The target is a phage tail assembly protein from Nocardia. Its binding site is a largely helical surface, with a nonpolar centre bordered by charged side chains and loops.

Target sequence: MTSPAAGKFAQPAPVKDDFTYTVDGTDIVLPSLSYLKPGLVRRIRRLGDVDAMYTLLELSLTVDALAALDEMEPDAYHEFLEAWRAHSGLSLGES

The binder is a nanobody, and its starting sequence is: EVQLVESGGGVVQPGGSLRLSCAASGFPLDESANYWYRQAAGIERELIASINLTGETSYVDSVKGRFTISRDNSENTMYLQMNSLRAEDTGLYYCAARWIGSRGLQRYWGQGTLVTVSS

A model of the two together, with the target as the first chain:
Amino acid sequence: MTSPAAGKFAQPAPVKDDFTYTVDGTDIVLPSLSYLKPGLVRRIRRLGDVDAMYTLLELSLTVDALAALDEMEPDAYHEFLEAWRAHSGLSLGES
Amino acid sequence: EVQLVESGGGVVQPGGSLRLSCAASGFPLDESANYWYRQAAGIERELIASINLTGETSYVDSVKGRFTISRDNSENTMYLQMNSLRAEDTGLYYCAARWIGSRGLQRYWGQGTLVTVSS
């Protein structure tokens, strides 16, 4: 008999849909990190962590979204990154 | 080998339309950010349209409402539909892509296709 309580505390599945976030009235749209195409993942993994993050942002954002991101306060930027990771199922329930 | 090949340029009257194609080989367009640039005589190359990894598009003001960038992932080809063409749209049109190659993120260019808008 499987425990029902264990099922209730299972890790949430990553959200497949694009991640949307608003900065000063500008919408930022990014892919879910757990649903990137395997070829892209393989190439991203060859980069250092900082380079990989910025590369994915540059490939995924419009010019206007990048400009809005460049203007973020550091604390807001970190909140944005954590929200994106949570959406992608990378940080949920693992802290 | 990474290649981008433009086609569809030509001579057209003001108010006319053209559709440019950019066929990619050696990498998938849907794993890259894709661009159209144009270059008029004596002017620096200008970004005019982009389509990013998620399929979102962006345009410079001078072409908004007249030009449409699109991507057909099954054909690994992107397009620029140009409507309501004007004399100032005359120039060499380049497709470009930013893709993660063996040396990191790099920008790749096509050879260009000439568009001439004249009466």

Residues are numbered sequentially along each chain, without an antibody scheme. All structures and binding outcomes here are computed predictions, and none has been checked by experiment.

Of the nanobody's three binding loops, CDR1 faces the target's basic Lys37 and Arg43, CDR2 lies along Leu59 to Thr62 and reaches Val29 to Pro31, and CDR3 covers Ile44, Thr55 and Leu59. Each trial makes one or more swaps in the template, the best design so far, which is initially the starting nanobody.

The first trial is E56H/L105M. The binder's Glu56 rests against target Val29 and Thr62, and its Leu105 against Thr55 and Leu59. Predicted binding is on par with the template. His56 retains only Val29, Met105 keeps both partners, and binder Ile100 loses touch with Arg43 and Leu59. Methionine plausibly serves as another nonpolar cover for this patch.

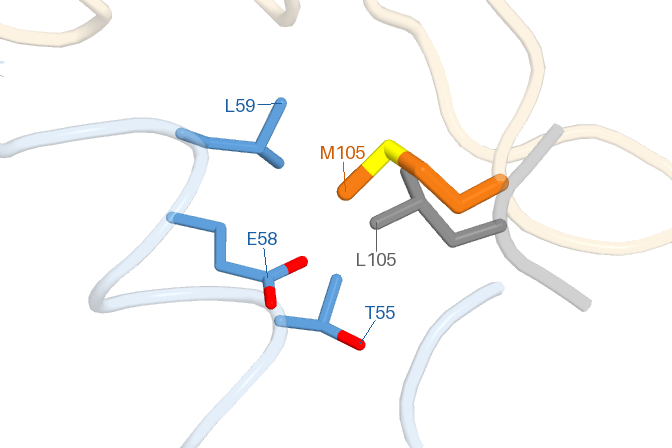
L105M beside target Thr55, Glu58 and Leu59, with the old side chain gray, the new one orange and target residues blue. Dashes in these pictures mark polar contacts in a single prediction; the discussion ignores those that don't recur across predictions.

R98K alters a CDR3 arginine that forms a salt bridge with target Glu58. The binder with this swap is predicted to match the template. Lysine keeps the positive charge and makes the same bridge.

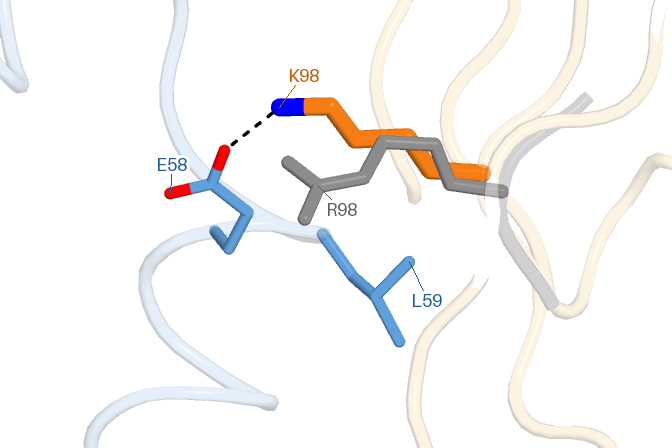
R98K beside target Glu58 and Leu59.

R98H replaces that bridging arginine with a shorter, mostly uncharged ring. If it were made, binding would be expected to stay much the same. His98 touches Glu58 without a salt bridge, while binder Ile100 trades target Arg43 and Leu59 for Leu47. The bridge apparently contributes little.

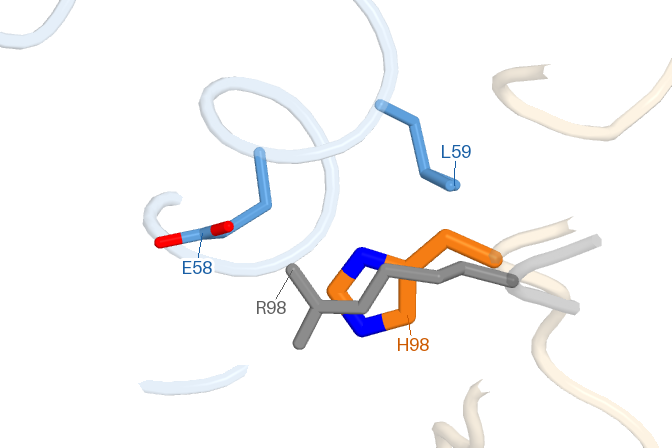
R98H beside target Glu58 and Leu59.

L53I/S58Y changes two CDR2 residues. Leu53 touches target Leu40, Leu59 and Ser60 and shares a backbone hydrogen bond with Leu59, whereas Ser58 has no lasting partner. The pair is a predicted gain for binding and enters the template. Ile53 keeps all but Leu40, which binder Glu31 now packs against. Tyr58 spreads over target Thr62, Val63 and Asp64, and binder Glu56 releases Thr62. The surface buried by the ring may explain the gain, though this trial cannot separate the swaps.

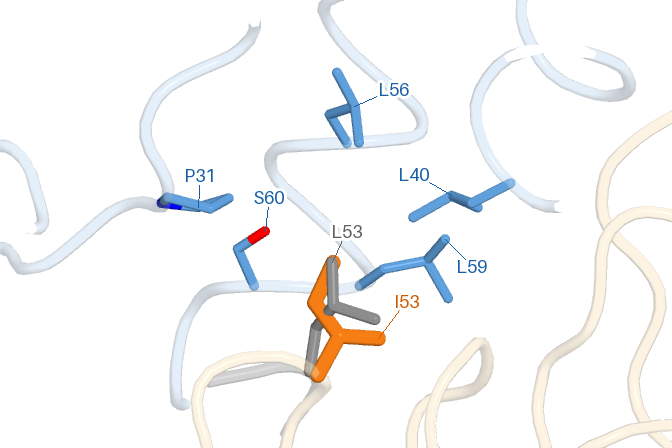
L53I among target Pro31, Leu40, Leu56, Leu59 and Ser60.

I53F puts an aromatic ring where isoleucine meets target Leu59 and Ser60. The modelled binding is far looser than the template's. No reliable bound arrangement emerges, so crowding by the ring is only a possible explanation.

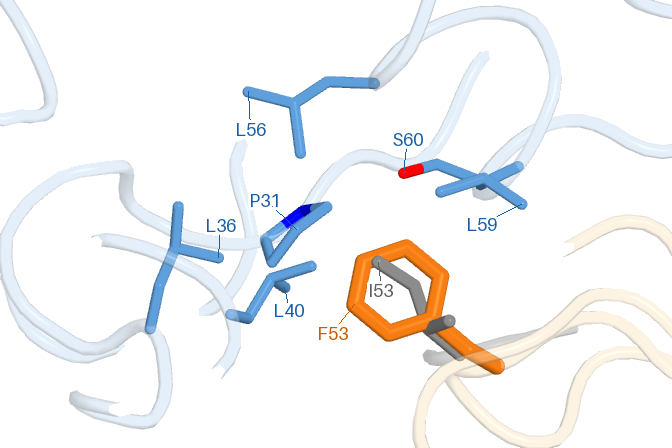
I53F among target Pro31, Leu36, Leu40, Leu59 and Ser60.

L105N exchanges the CDR3 leucine, now lying against target Thr55, Glu58 and Leu59, for an amide. This binder is predicted to underperform the template. Asn105 hydrogen-bonds to Thr55 and Glu58 but leaves Leu59, and CDR1 loses some packing against Lys37 and Leu40. The new bonds probably fail to repay the lost nonpolar contact and the cost of stripping water from an amide.

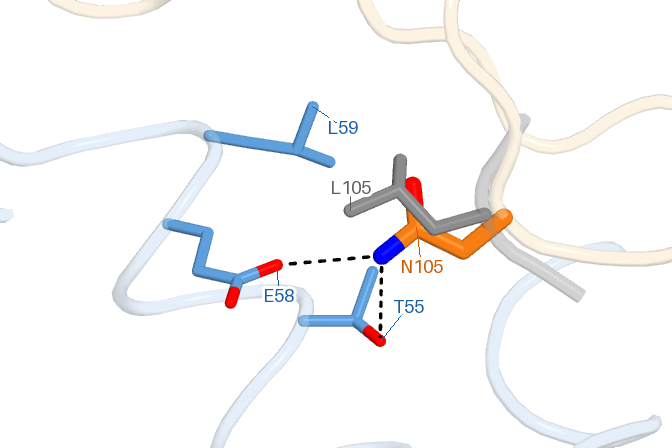
L105N beside target Thr55, Glu58 and Leu59.

R107L removes the charge from a CDR3 residue that has no persistent contact with the target. If it were made, binding would be expected to improve, and it joins the template. Leu107 also stays clear of the target. Elsewhere, the binder's framework Leu47 meets target Val63, and its Ile100 parts from Leu59. These contacts do not clearly explain the gain, which may reflect how the loop sits.

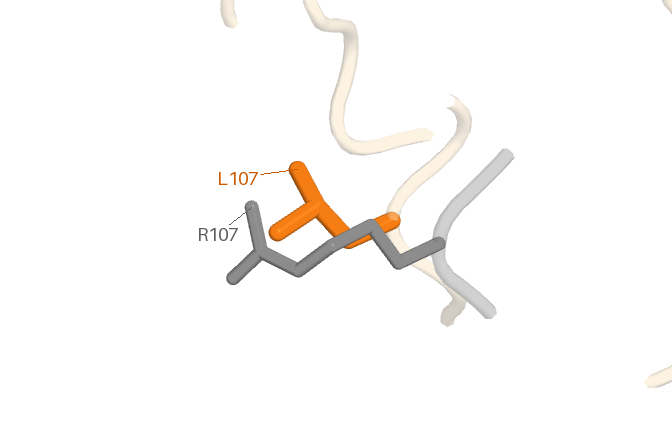
R107L, with no target residue near enough to draw.

N52T shortens a CDR2 residue that touches target Ser60 and hydrogen-bonds to its backbone. The swap is a computed gain for binding and is carried forward. Thr52 preserves both interactions and also contacts Leu61 and Thr62. A compact hydroxyl side chain may fit this stretch of backbone better than the longer amide.

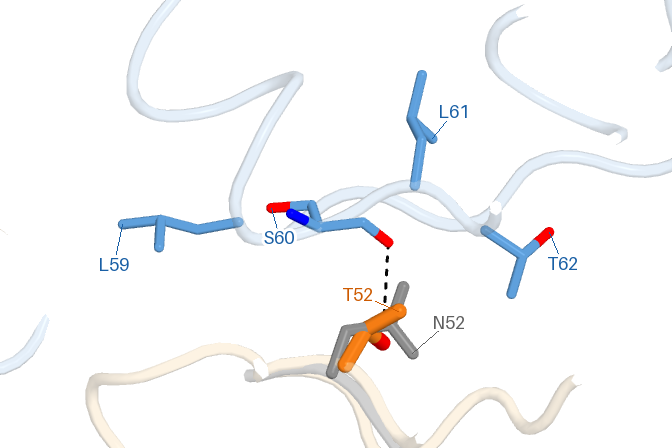
N52T along target Leu59, Ser60, Leu61 and Thr62.

R98Q returns to binder Arg98, which in this template only grazes target Glu58 and Leu59. Predicted affinity is level with the template. Glutamine is just as loosely engaged, again suggesting that the charge is dispensable.

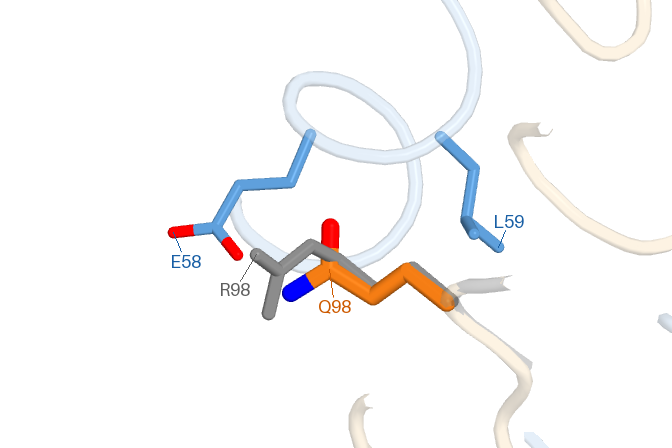
R98Q beside target Glu58 and Leu59.

T52N/I53L restores two starting residues, replacing the threonine that spans target Ser60 to Thr62 and the isoleucine against Leu59 and Ser60. The resulting binder is predicted to fall far short of the template. Asn52 keeps the hydrogen bond but loses Leu61 and Thr62, while Leu53 regains Leu40. The earlier N52T result implicates position 52, although the size of the loss may depend on both swaps.

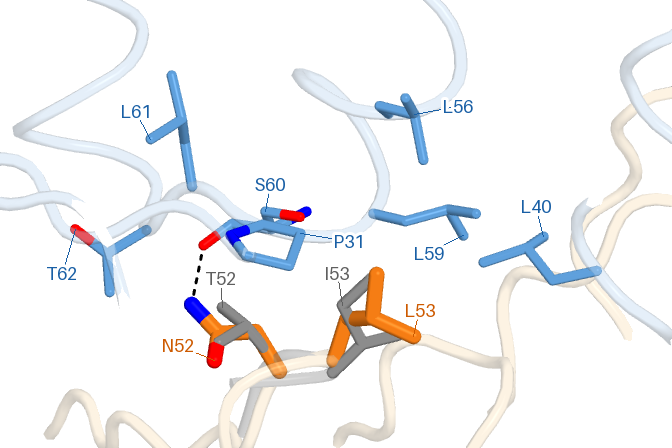
T52N/I53L near target Pro31, Leu40 and Leu59 to Thr62.

S102I enlarges a CDR3 serine that brushes target Arg46. If it were made, binding would be expected to remain about the same. Ile102 makes equally marginal contact, so its added surface presumably goes unburied.

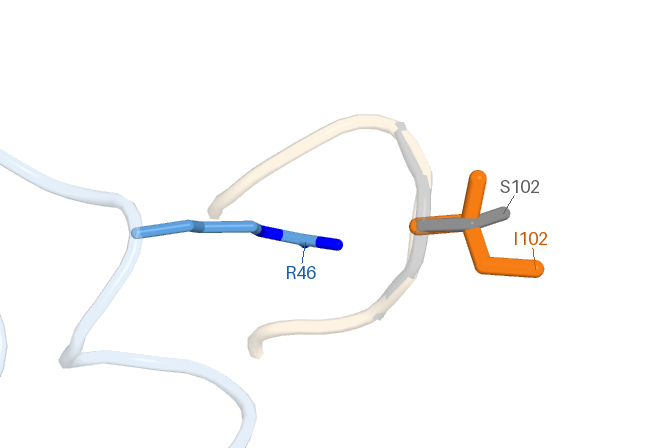
S102I beside target Arg46.

I100L reshapes a CDR3 residue that nestles against target Ile44, Leu47 and Thr55 and makes a backbone hydrogen bond to Arg43. The swap is predicted to be binding-neutral. Leu100 keeps these interactions and adds packing against Arg43, suggesting that the patch accepts either branching pattern.

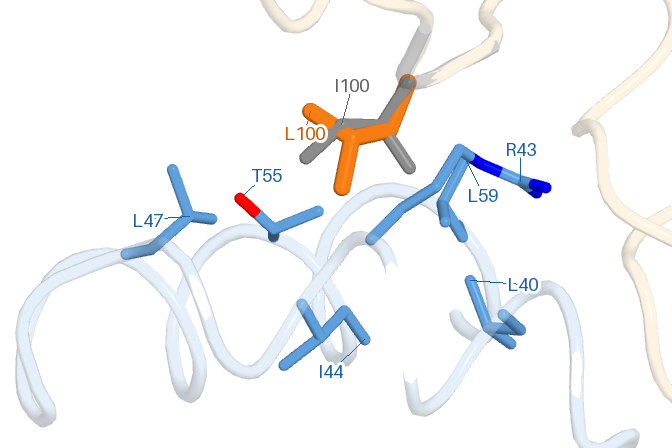
I100L among target Arg43, Ile44, Leu47 and Thr55.

E31D/I53L involves two loops. Binder Glu31 forms salt bridges with target Lys37 and Arg43 and hydrogen-bonds to the Leu40 backbone, while Ile53 lies against Leu59 and Ser60. Modelled binding is comparable to the template's. Asp31 holds only the Arg43 bridge, Leu53 keeps its packing and backbone bond with Leu59 but leaves Ser60, and binder Arg98 settles against Leu59. Leucine thus seems acceptable at 53 when threonine occupies 52.

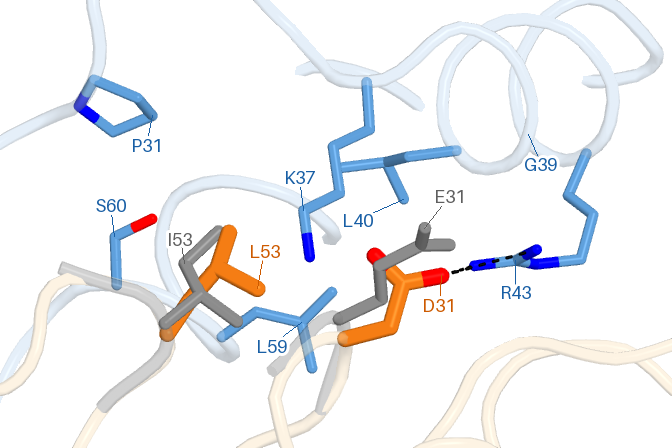
E31D/I53L near target Lys37, Leu40, Arg43, Leu59 and Ser60.

T57Q lengthens a CDR2 residue that only skims target Thr62. The binder carrying it is expected to equal the template. Gln57 is no more engaged, as would suit a position at the margin of the interface.

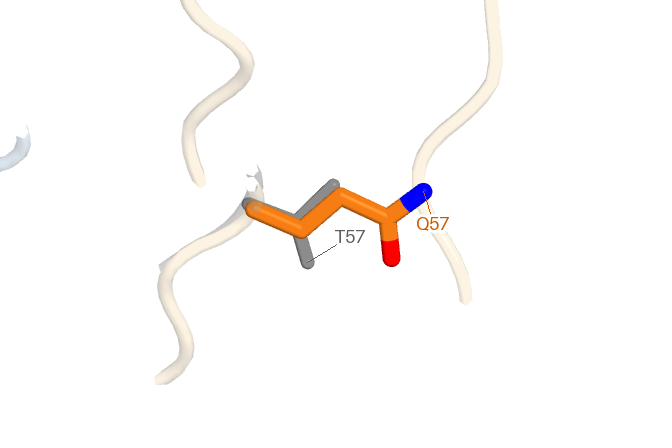
T57Q, with no target residue near enough to draw.

T54Y introduces a large ring where a CDR2 threonine fits against target Asp18, Leu30 and Pro31. If it were made, binding is predicted to be severely compromised. Tyr54 touches Pro31 and Ser60 but leaves the other two partners. Binder Thr52 also loses its hydrogen bond to Ser60, Ile53 its contact with Ser60, and Ile100 its contact with Ile44. The ring probably lacks room and levers the binder out of position.

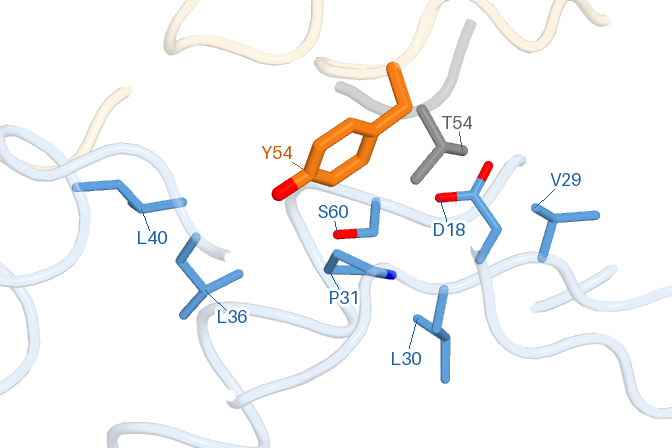
T54Y among target Asp18, Val29, Leu30, Pro31 and Ser60.

I53F is tried again, now with Thr52 and Leu107 in the template and the isoleucine still against target Leu59 and Ser60. It is a predicted loss for binding. Phe53 keeps those partners and the backbone bond and reaches Pro31 and Leu40, but binder Thr54 loses Asp18 and Leu30. The ring appears to gain contacts at its neighbour's expense.

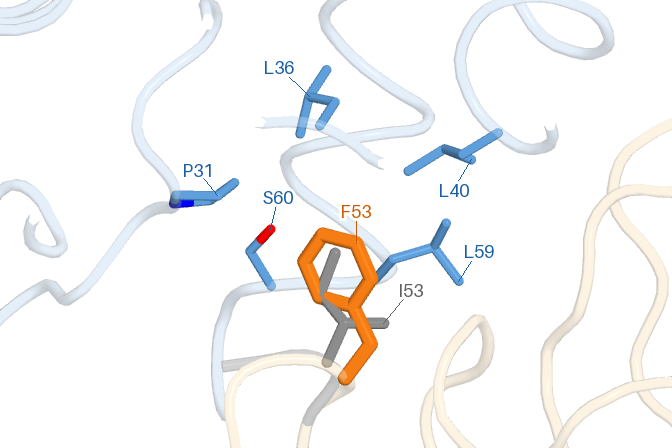
I53F beside target Pro31, Leu36, Leu40, Leu59 and Ser60.

T52S removes a methyl group from the threonine that hydrogen-bonds to target Ser60 and touches Ser60 to Thr62. Computed binding is on par with the template. Ser52 retains only the interactions with Ser60, much as asparagine does. Threonine's advantage over asparagine therefore probably owes more to its short hydroxyl side chain than to extra packing.

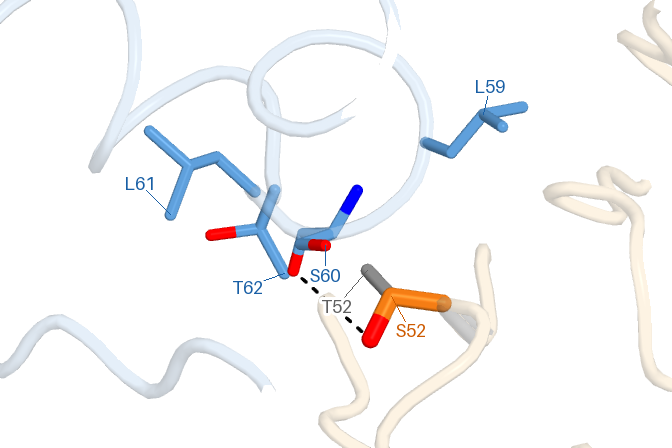
T52S along target Leu59, Ser60, Leu61 and Thr62.

E31D alone shortens the CDR1 glutamate that links target Lys37, Arg43 and the Leu40 backbone. This binder is predicted to match the template. Asp31 bridges only to Arg43, which appears sufficient. Since E31D/I53L fares similarly, I53L probably has little effect of its own in this template.

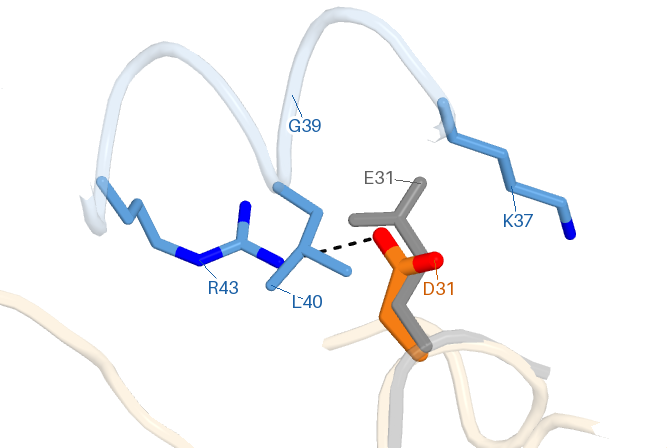
E31D among target Lys37, Gly39, Leu40 and Arg43.

The best design carries N52T/L53I/S58Y/R107L. It is predicted to bind far better than the starting nanobody, and its interface is modelled with confidence.

Final sequence: EVQLVESGGGVVQPGGSLRLSCAASGFPLDESANYWYRQAAGIERELIASITITGETYYVDSVKGRFTISRDNSENTMYLQMNSLRAEDTGLYYCAARWIGSRGLQLYWGQGTLVTVSS

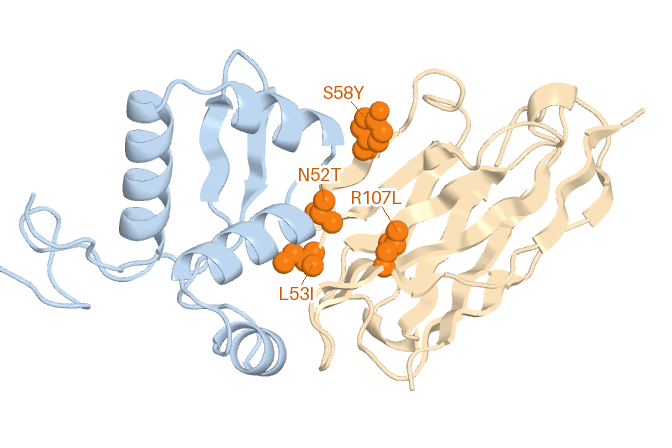
The final complex, with the target pale blue, the binder pale orange and side chains that differ from the start as orange spheres.

Against this target, the predictions favor a closely fitted CDR2. Binder position 52 suits threonine or serine, hydrogen-bonded to the backbone of target Ser60. Position 53 suits isoleucine or leucine, with its backbone paired to target Leu59, and position 54 a compact residue such as threonine. Tyrosine at 58 extends the interface over target Thr62 to Asp64, although its benefit is inferred from a double swap.

On either side, the favored designs place acidic residues at binder 30 and 31 opposite target Lys37 and Arg43, and aliphatic side chains at 100 and 105 over the helical patch. Binder Ala33 and Trp99 also contact the target but remain untested. Leucine is preferred to arginine at 107 despite making no steady contact, while 56, 57, 98 and 102 tolerate the swaps tried. The predictions argue against aromatic bulk at 53 or 54 and against asparagine at 52 or 105.